Interviewer: The starting design is a 72-residue minibinder: EDEEEEEIEELLEDIAEFMEQAEQYSKETLKNILENFMEIYEKMAKRKGASKKFLKEFRKQLKKLRALIKKR

Its target is an OmpR/PhoB-type domain-containing protein from an Actinomycetota bacterium: MSSTAPAPSPSLSALSEADLAVLRVLVERSGKITSRDDLNKLAGLSGSQRRCEAVLVNLRKVFGEGAIVTIRRRGWMLDNSVAAVAIALINSL

A model of the two together, with the target as the first chain:
Amino acid sequence: MSSTAPAPSPSLSALSEADLAVLRVLVERSGKITSRDDLNKLAGLSGSQRRCEAVLVNLRKVFGEGAIVTIRRRGWMLDNSVAAVAIALINSL
Amino acid sequence: EDEEEEEIEELLEDIAEFMEQAEQYSKETLKNILENFMEIYEKMAKRKGASKKFLKEFRKQLKKLRALIKKR
Repeated sequence: MSSTAPAPSPSLSALSEADLAVLRVLVERSGKITSRDDLNKLAGLSGSQRRCEAVLVNLRKVFGEGAIVTIRRRGWMLDNSVAAVAIALINSL
Repeated sequence: EDEEEEEIEELLEDIAEFMEQAEQYSKETLKNILENFMEIYEKMAKRKGASKKFLKEFRKQLKKLRALIKKR
């Protein structure tokens, strides 16, 4: 009987395990740019750099195009406006 | 040594490229980015062989970002 989708745009069910791992890292480091190397290390994506970029594309689709700030060659940062929603989703686990 | 100089030059280019697009971001996003760049600056300033010229240029970009945040 639980049919509610209380977070229609940002839904954890739309995210793969790799997506969730990256999201957790970005949330934990909210407001900080996380390099590709750090993101791979902390999210457990070692040896799969293309997966990192694919994850970030998907996260933008789920949370909005402005959700991920990209600094070329430096890394990515979760936008502050998205951090609260992402934290709430992660905490619902 | 030459790797570090190239790394610093690339950093300056990446920051300048971000600054070209900075007006599209919110005040809070820009504040977060400023804090990140300040941390990078401090790490670079502590490294051996850090170029004073590049550090000065880096500070110039940070000053521009602070002004943009203030305008927002």

How does the binder sit?

Designer: Every structure and binding effect here is computed, not measured. On the binder's first helix, E10, E13, D14 and E17 form salt bridges with the target's basic stretch, R72 to R74. Binder F18, Y25, I33 and F37 cover a hydrophobic patch made of target I33, V69, I71 and M77. From the second helix, T29 hydrogen-bonds to target D79, and N36 to the target's backbone.

Interviewer: What do E10Q and E17D do?

Designer: They are predicted to be tolerated, without gain. Neutral Q10 loses the salt bridge to target R73, while the shorter D17 still pairs with target R72, so the first bridge looks dispensable. Only edits that rank better are kept, so the start remains the working design.

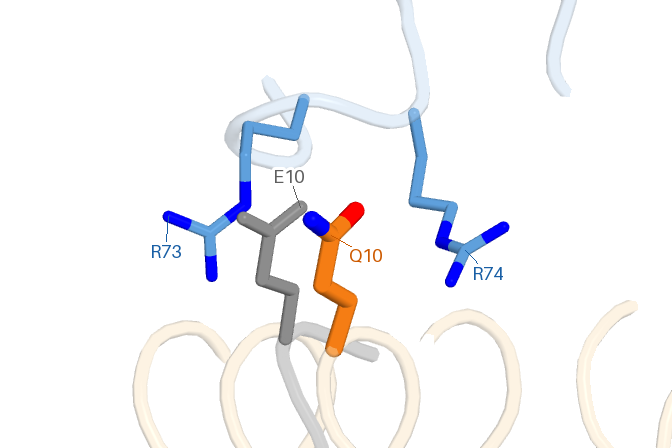
E10Q beside target R73 and R74, with the old side chain gray, the new one orange and target residues blue. Only one of the repeated predictions is pictured each time, with dashes for its possible hydrogen bonds; the description keeps to bonds found in a majority of the models.

Interviewer: And D14S with M44F?

Designer: The candidate ranks about level. Serine trades salt bridges with target R73 and R74 for a hydrogen bond to the backbone of R72, apparently an even exchange. Position 44, on the second helix, makes no lasting target contact with either side chain.

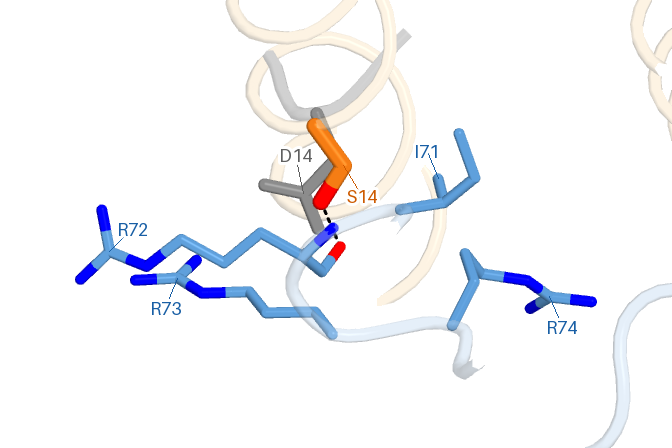
D14S with target I71, R72, R73 and R74.

Interviewer: What about E10D and L11G?

Designer: The prediction hardly moves. D10 keeps the bridge to target R73, while glycine gives up most of leucine's contact with target R74. Binder I40 now rests against that arginine, one of several packing shifts that may compensate.

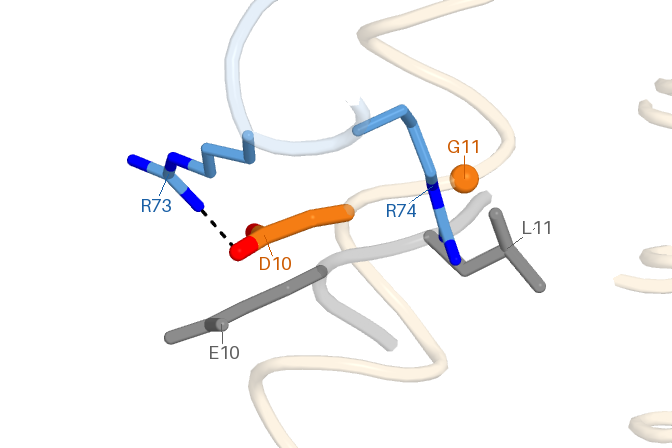
E10D and L11G near target R73 and R74.

Interviewer: How does E10R fare alongside N32H?

Designer: It comes out neither ahead nor behind in the prediction. R10 puts a positive charge beside target R73, and the bridges from binder E13 to target R73 and binder D14 to target R74 disappear. H32 touches target G31 and M77 as asparagine does. The charge pairing seems to have some slack.

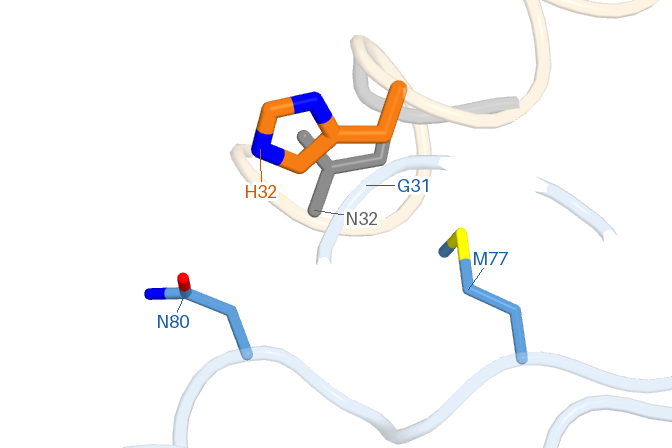
N32H with target G31, M77 and N80.

Interviewer: What happens with Y25K and E28S?

Designer: The ranking is essentially unchanged. In the binder's loop, lysine loses tyrosine's contact with target V69. On the second helix, S28 adds a hydrogen bond to target N80 and T29 settles against target D79, possibly offsetting that loss and the loss of salt bridges on the first helix.

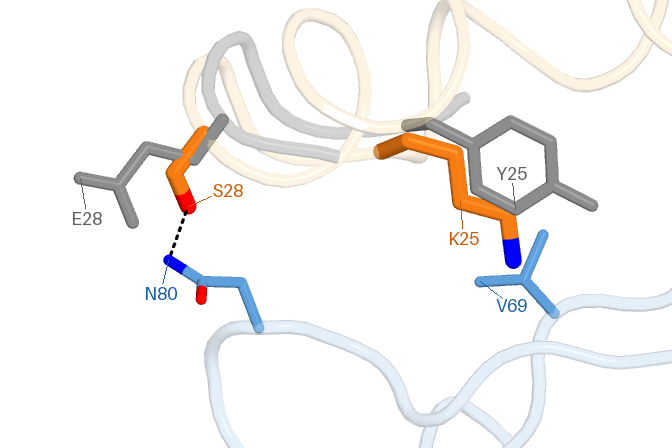
Y25K and E28S beside target V69 and N80.

Interviewer: And E28Y with I33W?

Designer: That candidate ranks far worse, and no reliable bound arrangement emerges. Binder I33 normally nestles among target I33, I71 and M77, where tryptophan may be too bulky. The tyrosine replacing E28 near target N80 could also contribute.

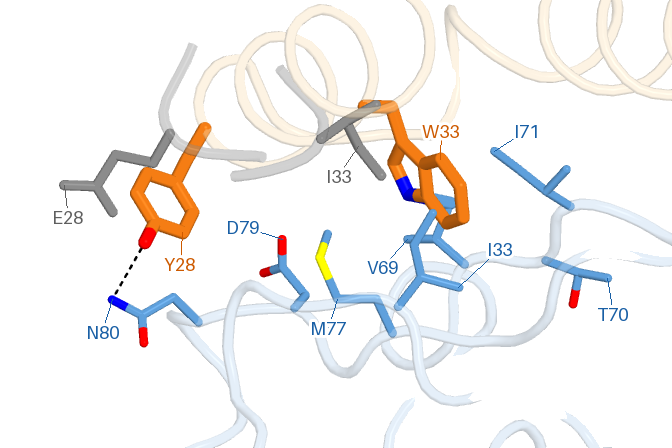
I33W and E28Y with target I33, I71, M77 and N80 among the surrounding residues.

Interviewer: What do L11R and D14N give?

Designer: A poorer predicted binder. R11 brings like charge close to target R74, while N14 swaps its salt bridges for a backbone hydrogen bond to target R72. Binder E13 loses its bridge too. Adding positive charge while removing an acid plausibly asks too much of this basic surface.

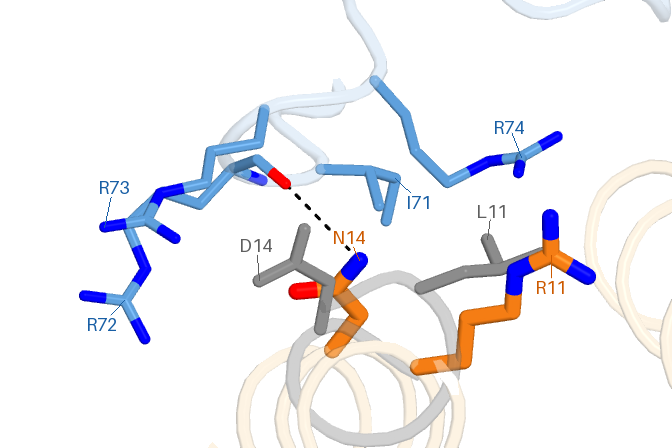
D14N and L11R facing target I71 to R74.

Interviewer: Suppose N32H comes with T29K.

Designer: The pair falls far behind in the prediction, with no dependable placement. Since N32H is tolerated alongside E10R, suspicion falls on T29K. Lysine might seem suited to acidic target D79, but it may not fit where the compact threonine makes its hydrogen bond.

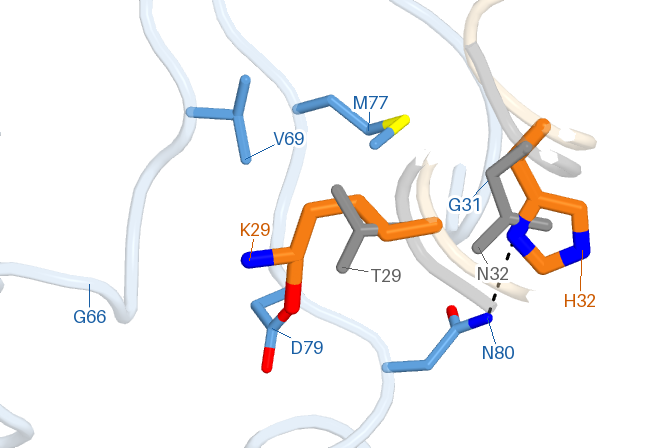
N32H and T29K near target G31, M77, D79 and N80.

Interviewer: How about E28Q and T29Y?

Designer: They are predicted to be severely damaging. The binder's position is too uncertain to read new contacts. Threonine's bond to target D79 is again at stake, and position 28 accepts serine, so a large residue at 29 is the likelier cause, though it isn't isolated.

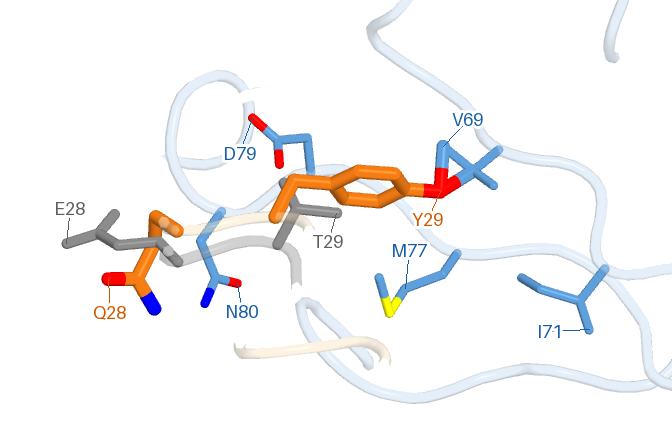
T29Y and E28Q near target V69, M77, D79 and N80.

Interviewer: What comes of E10D with E28D?

Designer: They rank alongside the working design. Both acids shorten by a carbon yet keep their partners, D10 bridging to target R73 and D28 lying against target N80. Exact reach seems unimportant here.

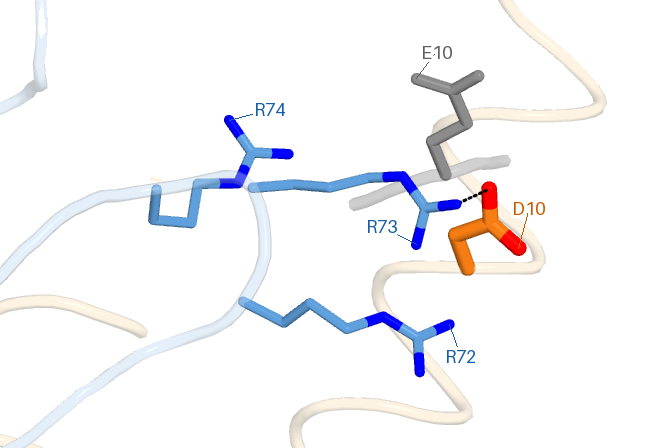
E10D beside target R72, R73 and R74.

Interviewer: And E13Q with D14Y?

Designer: This candidate ranks worse. It removes two acids that pair with the target's arginines and introduces a large ring. Either lost charge or crowding could matter, but without a trustworthy pose the contacts can't say which.

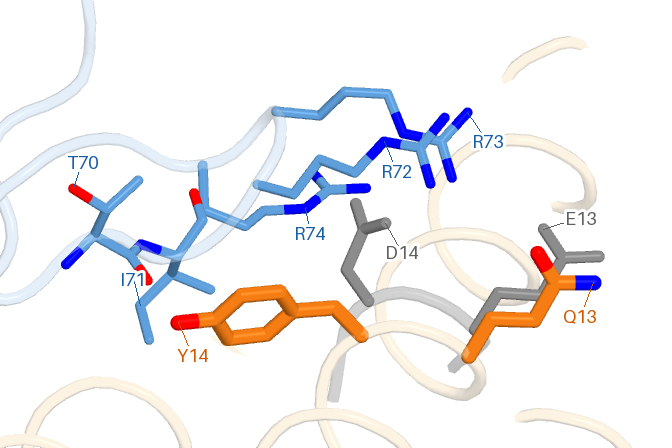
D14Y and E13Q laid onto the earlier design's pose, with target T70 to R74.

Interviewer: What about I33F and F37W?

Designer: They come out behind in the prediction, and the binder's placement is uncertain. Both original side chains touch target I71, and both replacements are larger. My inference is that this patch has little room for extra aromatic bulk.

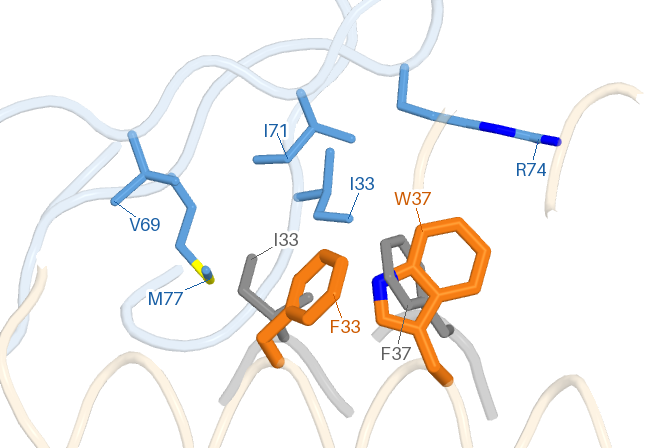
I33F and F37W with target I33, V69, I71, R74 and M77.

Interviewer: How does D14S do with I33S?

Designer: The modelled interface improves, and this becomes the working design. S14 lies against target I71 and R72, bonding to the latter's backbone, while S33 only grazes target V69 and M77. Binder F18 shifts from target I71 to V69, Y25 reaches target G66, and E7 bridges to target R74. Smaller side chains may let the helices settle differently. D14S brings no gain with M44F, so the benefit may depend on I33S or on the combination.

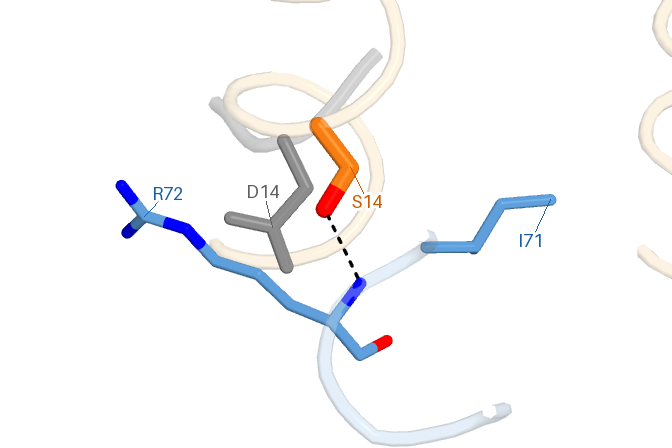
D14S near target I71 and R72, with the old binder laid onto the new pose.

Interviewer: From there, what do E17D and E28R do?

Designer: They leave the ranking about the same and aren't kept. D17 preserves the bridge to target R72. R28 still touches target N80 but lacks the hydrogen bond E28 makes in the working design, suggesting that bond matters little.

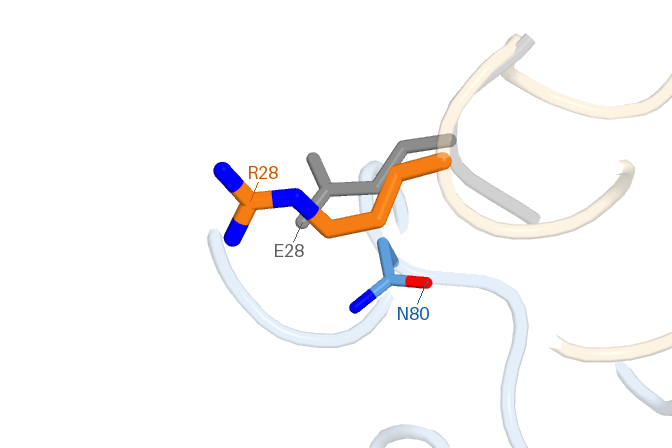
E28R beside target N80.

Interviewer: And E28L with S33L?

Designer: This is a far better predicted binder, and both edits join the working design. L33 packs against target I33, V69 and M77, plausibly filling hydrophobic space that serine leaves open without a ring's bulk. L28 keeps contact with target N80, minus the hydrogen bond. Binder Y25 also gains a bond to the backbone of target G66, and E10 a bridge to target R72. The two leucines' contributions can't be separated.

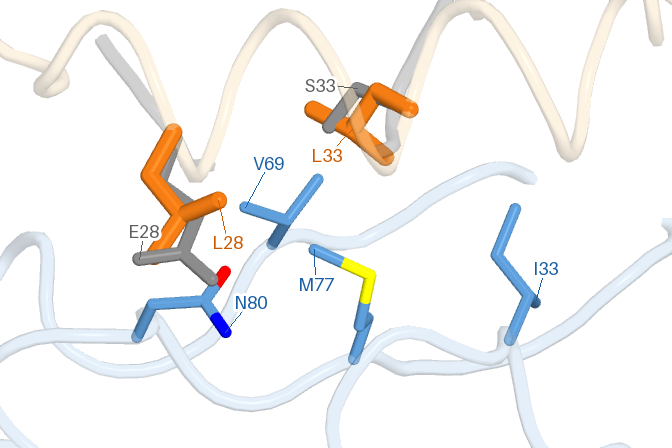
S33L and E28L with target I33, V69, M77 and N80.

Interviewer: What follows from E5N and N36E?

Designer: The modelled interface deteriorates, so neither is kept. Position 5 has no stable target contact either way. E36 gains a salt bridge to target K32 but loses asparagine's hydrogen bonds to the backbone of target G31 and I33. An amide can both donate and accept such bonds, whereas a carboxylate only accepts, which probably explains the decline.

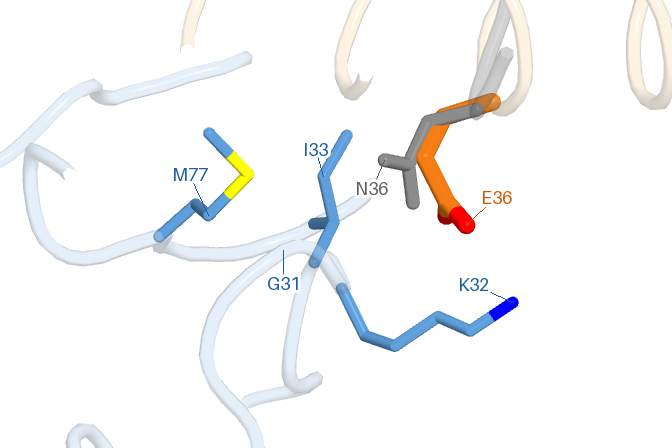
N36E with target G31, K32, I33 and M77.

Interviewer: Which design ranks best overall?

Designer: The one carrying D14S, E28L and I33L relative to the start. It ranks far better than the starting design, and its interface is confidently predicted. Its sequence is: EDEEEEEIEELLESIAEFMEQAEQYSKLTLKNLLENFMEIYEKMAKRKGASKKFLKEFRKQLKKLRALIKKR

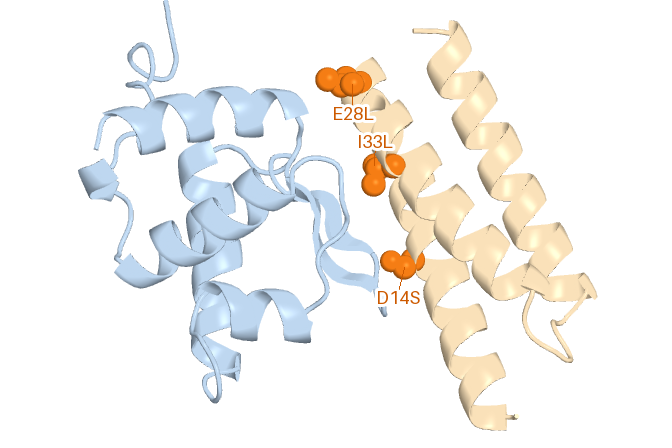
The whole final complex, with the target pale blue, the binder pale orange and side chains that differ from the start as orange spheres.

Interviewer: So what does this target want from a binder?

Designer: The predictions favor moderate hydrophobic packing over target I33, V69, I71 and M77: leucine at binder position 33, supported by F18, Y25 and F37. Leucine also suits position 28, though that site accepts varied side chains. Around this core they favor compact hydrogen-bonding residues, with S14 meeting the backbone of target R72, T29 meeting target D79, and N36 meeting the backbone of target G31 and I33. Acids at binder positions 10, 13 and 17 complement the target's arginines, although individual bridges appear expendable.

Because the edits come in pairs, the cautions are inferences: avoid aromatic bulk at 33 or 14, large residues at 29, an acid at 36, and positive charge at 11 combined with losing the acid at 14.